# Designing a minibinder against a secreted Synechococcus protein

The target is a putative conserved secreted protein from an unclassified Synechococcus, and the sequence used may be one domain of it.

Target sequence: MKLTPLLSALLLSAAPVVADDFLYLKCDTKIKYNMISPYPEEGEKDHVIYYEVDLKNKILTDLAYIDETYEVKIENGVIFQTSEDYDEEKMLTETMTTEISFDPPGRIVSRASAKSVDNSFEYTAELRGVCETSNTGYEAE

The site spans several strands and their neighbouring loops, mixing aromatic, aliphatic and charged side chains. The binder is a helical miniprotein of 83 residues.

Starting sequence: PEFAEEALEALKPLGMEGDPEDFINELFEFMRMARDLTDEERDEMYEEFLEVIEEIEDEGVKDKAKRLVMSFYHFQKRFGRVR

Predicted starting complex, target first:
């Protein structure tokens, strides 16, 4: 039967499955923060972030906070995330921008700020680091 | 648990104070000590803080304290130890 070779060829030509599933990243970062309220303070720390990227739906998840997902833009091997969110329970406006190079794997840069309506809580932060692909998701547990 | 106990001890007098701004400043002063804890120690400390905050009689102070603790907890979870 000649149909079997034709079906096999169709399957080979139509298989981008590897490219549109999940990508896992481990990012070794350094965070610098500037607390403005309630007290002025600057500091920095090393931090490891584990990300899951849903490449098909363009969703970024920090695996330490699995309920916190972000819609992202993906272009030329770079993930771009921007958010502005108002948390009514905390009366707090949060903004964040993140840029992650993943193809090839490389730099992460993120900037965040938060300010409460009554000005009792305010900070800015900048995160810089390097990401690499991971075979598994969250490992630190 | 030593940081949690120290923070709770310091907060008890402030829960009865009348000036909300002073209470908030003292709350964050002691919450700053929590940034050096592990995630598990921080979770335990925040649970203890919330228990103390429920004892505050002034509902306006209680609400403000809860919002600040929640905001600080999420800051610590995202940035961890930041000193």

All structures and changes in binding here come from computation, not experiment. Each step is compared with the reference, the best design so far. At first this is the starting design, which cannot be reliably placed on the target.

## Step 1: L68->E and F75->M

With L68->E and F75->M in binder helix 4, the design scores below the reference. One replacement puts a charge in place of a hydrophobic side chain, and the other removes an aromatic ring. Neither design docks convincingly, so contacts cannot say which matters.

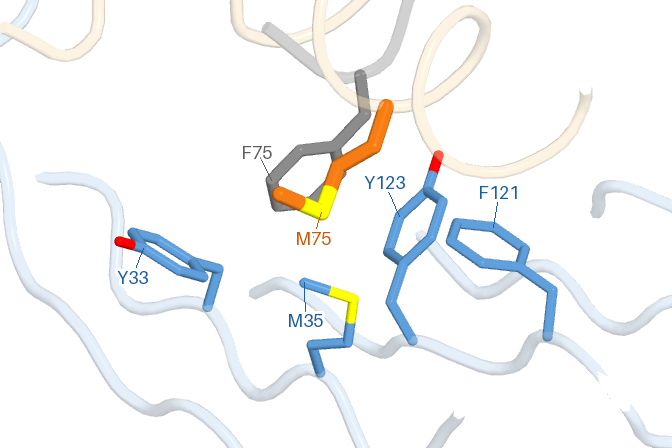
F75->M beside target Y33, M35, F121 and Y123, with the old side chain gray, the new one orange and target residues blue. Here and below, any dashes link polar atoms that lie close in one sampled model; the text counts only contacts that most of the models share.

## Step 2: M70->Q and K77->Y

Together, M70->Q and K77->Y are predicted to be harmless. Helix 4 trades a methionine for a polar amide and a positive charge for a ring, but the binder's placement stays uncertain and the reference stands.

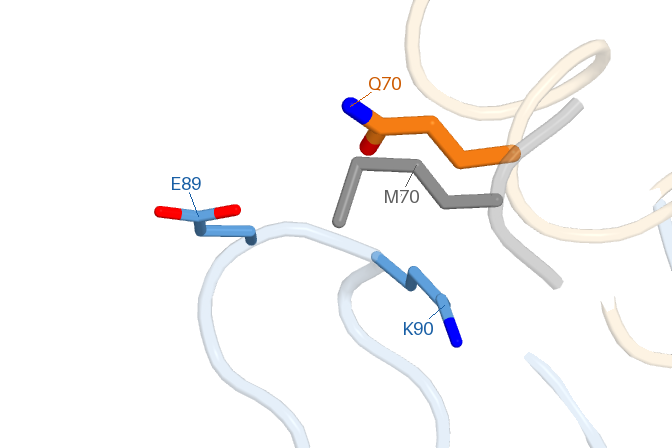
M70->Q with target E89 and K90.

## Step 3: K66->R

K66->R ranks level with the reference and is not kept. It preserves a long, positive side chain on helix 4, and there is still no dependable pose to interpret.

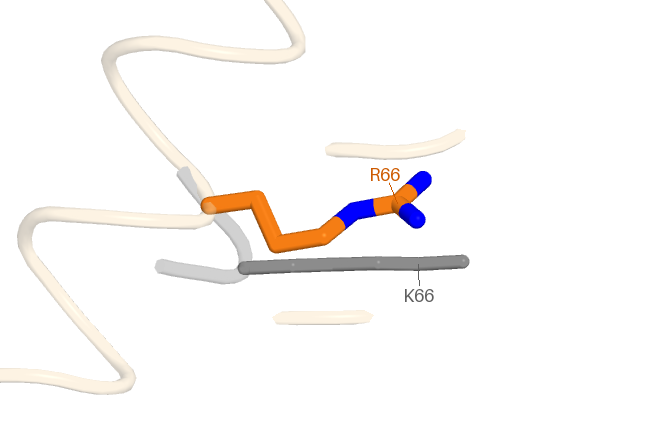
K66->R, with no target residue near enough to draw.

## Step 4: R78->F

R78->F is expected to hurt. A flexible, charged hydrogen-bond donor on helix 4 becomes a nonpolar ring. With both poses unresolved, the loss cannot be traced to a contact.

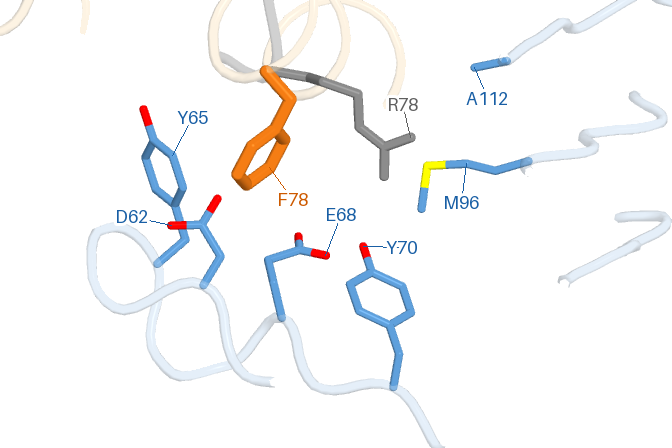
R78->F among target D62, Y65, E68, Y70, M96 and A112.

## Step 5: F79->Y

F79->Y outperforms the reference in silico and is carried forward. The binder now has a credible pose, with Y79 of helix 4 resting against target strand residues Y123 and A125. Tyrosine keeps the ring and adds a hydroxyl, which may suit a partly polar setting, although no hydrogen bond from it is evident.

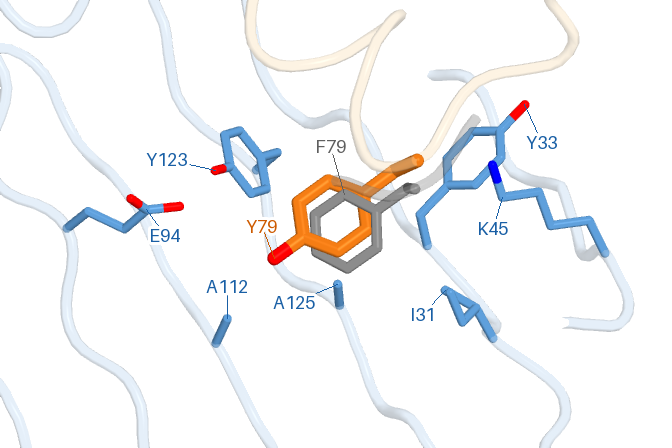
F79->Y with target I31, Y33, K45, E94, A112, Y123 and A125.

## Step 6: K64->H

K64->H leaves the ranking essentially unchanged and is set aside. On helix 4, the lysine only grazes target D118, and the histidine brushes D118 and S120. The position probably lies at the rim and contributes little.

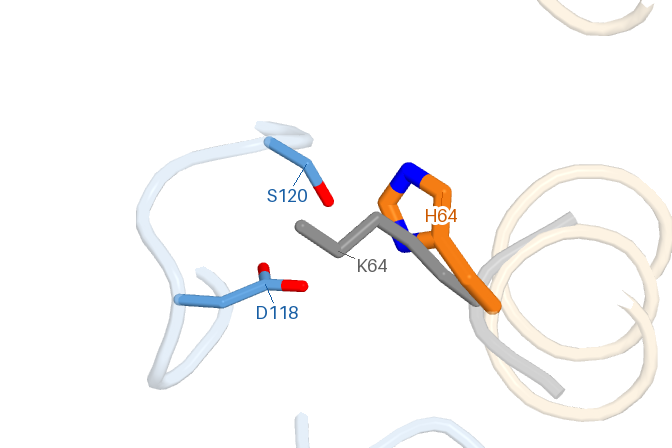
K64->H near target D118 and S120.

## Step 7: S71->K

S71->K is predicted to be harmful. The small serine on helix 4 sits against target F121, whereas the lysine variant has no reliable pose. A long, charged side chain probably does not fit where the helix comes so close to that ring.

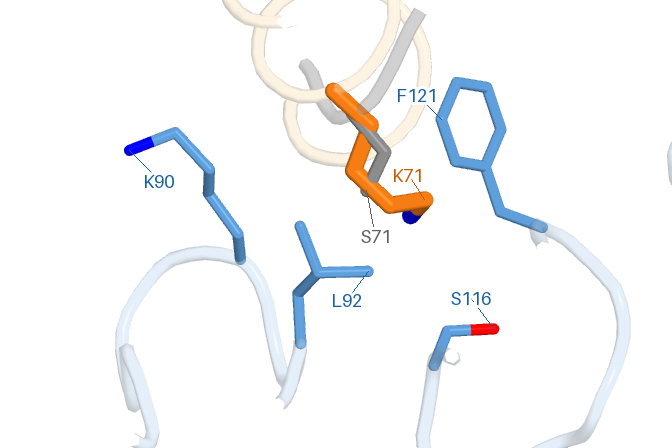
S71->K with target K90, L92, S116 and F121.

## Step 8: Y79->E

After Y79->E, the design scores far below the reference. Tyrosine lies against target Y123 and A125, but with glutamate the binder's placement becomes uncertain. Polarity alone is evidently not enough: the position seems to want a ring as well, and a carboxylate is a poor match for this packing surface.

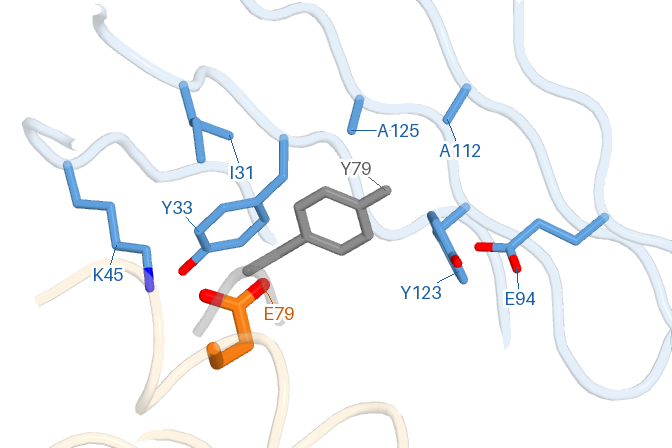
Y79->E laid onto the earlier design's pose, with target residues including I31, Y123 and A125.

## Step 9: R32->Q and M70->R

The pairing of R32->Q in helix 2 with M70->R in helix 4 is expected to make little difference. Binder R32 leans on target Y39, while glutamine only skims E41. M70 meets target E89 and K90, and arginine retains only K90. These contacts appear dispensable here, and the reference stays.

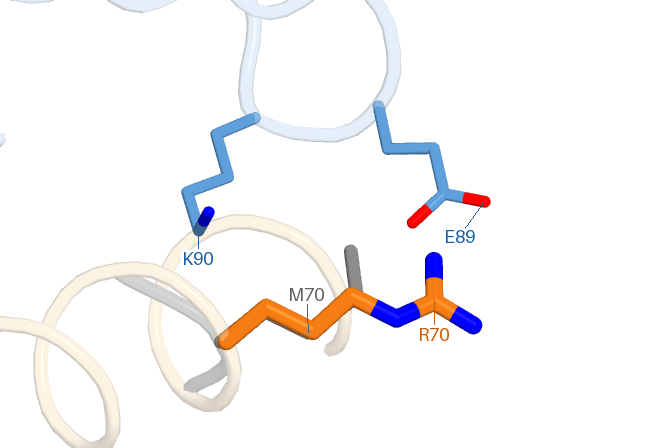
M70->R beside target E89 and K90.

## Step 10: F72->I

F72->I ranks better and becomes the reference. On helix 4, phenylalanine contacts target M35, Y39 and F121, whereas isoleucine contacts P38 and F121. Binder H74 also gains a hydrogen bond to target K90. The smaller, branched side chain may let the helix settle more comfortably against these loop and strand residues while keeping the contact hydrophobic.

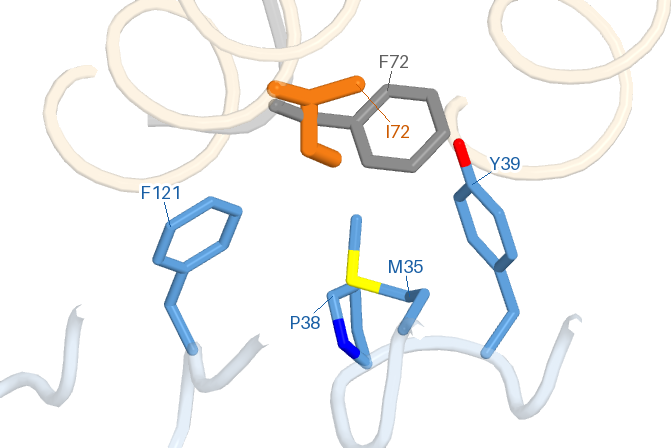
F72->I with target M35, P38, Y39 and F121.

## Step 11: H74->F and R81->P

H74->F combined with R81->P is predicted to be harmless, and neither is adopted. At position 74 of helix 4, the hydrogen bond to target K90 gives way to packing against the same lysine. In the following loop, proline loses R81's faint contact with target K45. Neither original interaction seems essential in this reference.

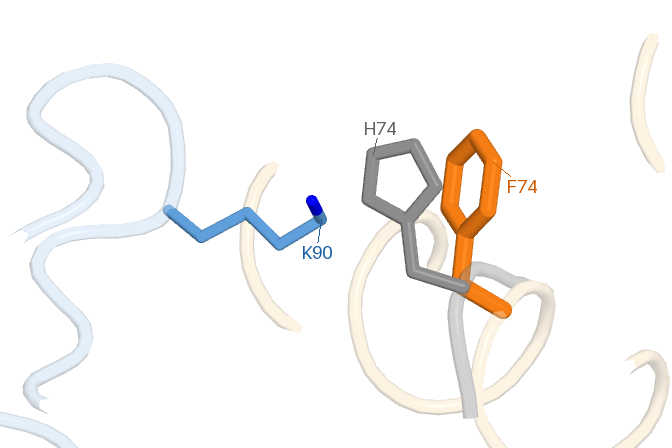
H74->F next to target K90.

## Step 12: M70->L and G80->F

With M70->L and G80->F, the design scores above the reference, and both are kept. L70 retains methionine's contacts with target E89 and K90. In the loop after helix 4, G80's backbone hydrogen bond to target K45 is replaced by a ring lying against Y33 and K45.

Elsewhere, binder L68 reaches target F121, K77 reaches Y65 and R78 hydrogen-bonds to Y123, while H74 loses its bond to K90. The added aromatic surface is a plausible cause of the gain, but neither replacement is tested alone.

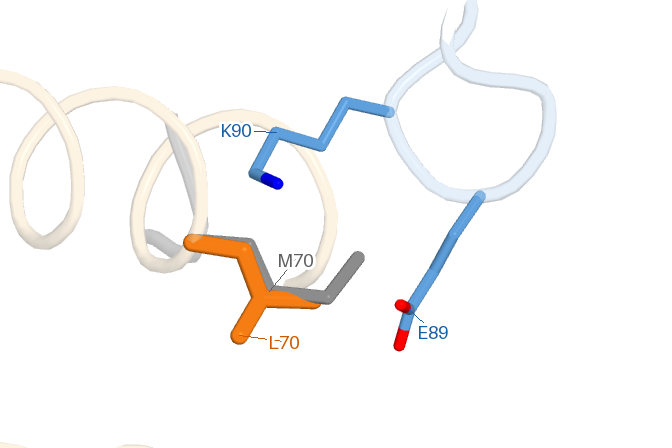
M70->L with target E89 and K90.

## Step 13: L68->H and F80->Y

The variant carrying L68->H and F80->Y underperforms in silico. Binder L68 rests on target S120 and F121, while histidine only grazes S120. Y80 stays against target Y33 and hydrogen-bonds to E41 and, through its backbone, to K45. However, binder R78 loses a salt bridge with target E68, and R81 leaves target A64.

The new hydrogen bonds apparently do not repay these losses. Both variants with a polar residue at binder position 68 fare worse, though each carries a second replacement.

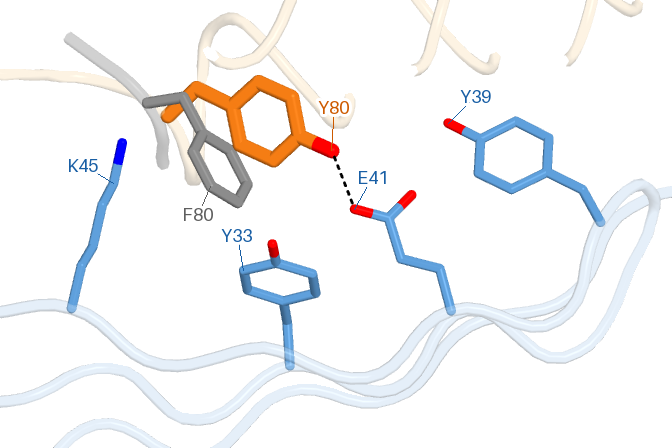
F80->Y with target Y33, Y39, E41 and K45.

## Step 14: R32->L and R78->H

R32->L together with R78->H ranks far worse. L32 keeps contact with target E41 but loses Y39. Binder R78 forms salt bridges with target E68 and E94 and a hydrogen bond to Y123, whereas histidine merely brushes H47 and Y65. Binder R81 also moves from target D62 and A64 to Y65.

Histidine is shorter and mostly neutral, so it probably cannot bridge the two glutamates. Blame is not isolated here, but the result of R78->F alone in step 4 also points to position 78.

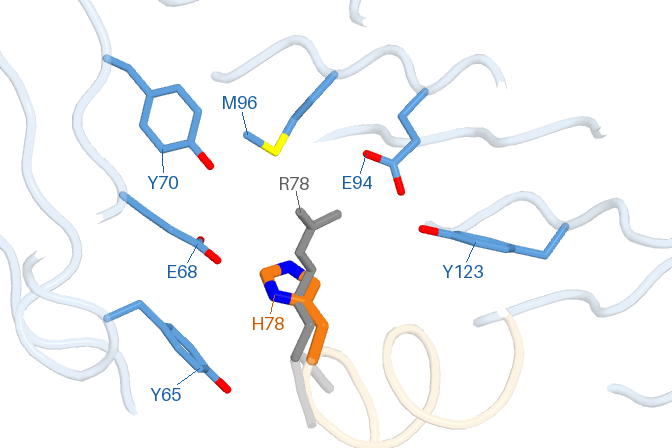
R78->H with target Y65, E68, Y70, E94, M96 and Y123.

## Step 15: F28->I and K77->R

F28->I and K77->R jointly rank far better, giving a new reference. Both positions keep their partners: I28 in helix 2 lies against target P38 and Y39, and R77 against target Y65. Binder Q76 gains a hydrogen bond to target Y39, while L68 loses target F121 and F75 loses target Y33.

Isoleucine may fit the loop more snugly, and arginine's flat end can stack on tyrosine. The contacts do not explain so large a gain or divide the credit.

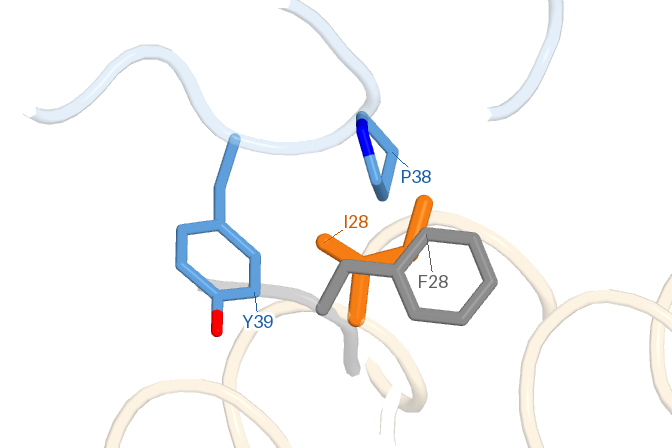
F28->I beside target P38 and Y39.

## Step 16: K66->R

On this reference, K66->R is expected neither to help nor to hurt, and lysine is retained. K66 forms a salt bridge with target E89, while arginine has no persistent target contact. The bridge therefore seems to add little.

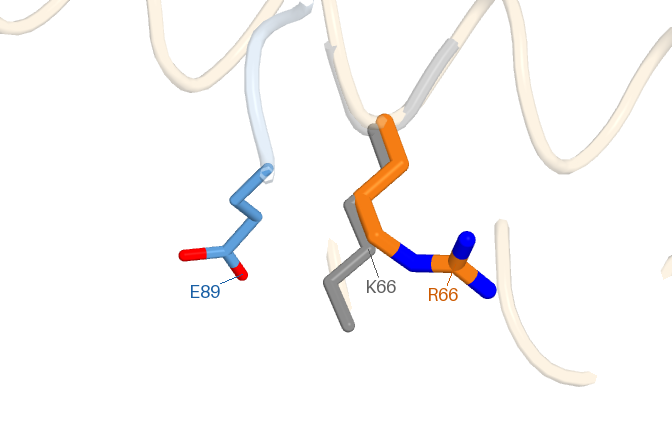
K66->R near target E89.

## What this target wants from a binder

The best design comes from step 15 and carries F28->I, M70->L, F72->I, K77->R, F79->Y and G80->F. It ranks far better than the start, with a confidently predicted interface.

Final sequence: PEFAEEALEALKPLGMEGDPEDFINELIEFMRMARDLTDEERDEMYEEFLEVIEEIEDEGVKDKAKRLVLSIYHFQRRYFRVR

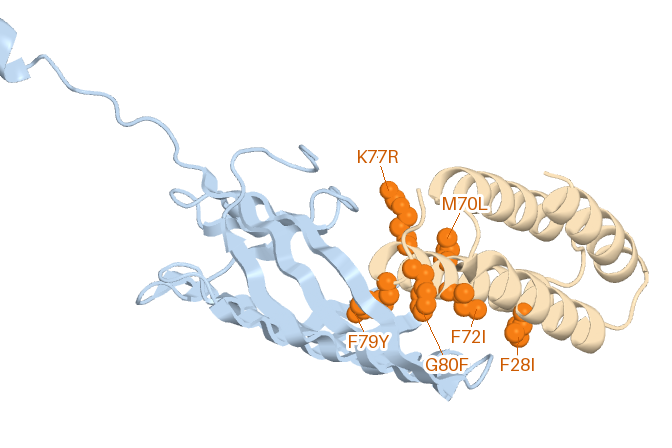
The final complex, with the target pale blue, the binder pale orange and side chains that differ from the start as orange spheres.

Helix 4 and the loop after it carry most of the modelled interface. The predictions favor tyrosine at binder position 79, against target I31, Y123 and A125, and arginine at 78, between target E68 and E94. They also favor a small residue at 71, facing target F121, and isoleucine at 72, against P38, Y39 and F121.

Support is less direct for replacements made in pairs: binder I28 on the target's P38–Y39 loop, L70 on E89 and K90, R77 on Y65, and F80 on Y33 and K45. Binder positions 64 and 66 tolerate the alternatives tried, as do 74 and 81 when changed together.

The predictions argue against glutamate at binder position 79, lysine at 71, a ring in place of R78 and, more tentatively, polar residues at 68. Overall, they favor closely fitting hydrophobic side chains beside a long, positive one that reaches the target's glutamate pair.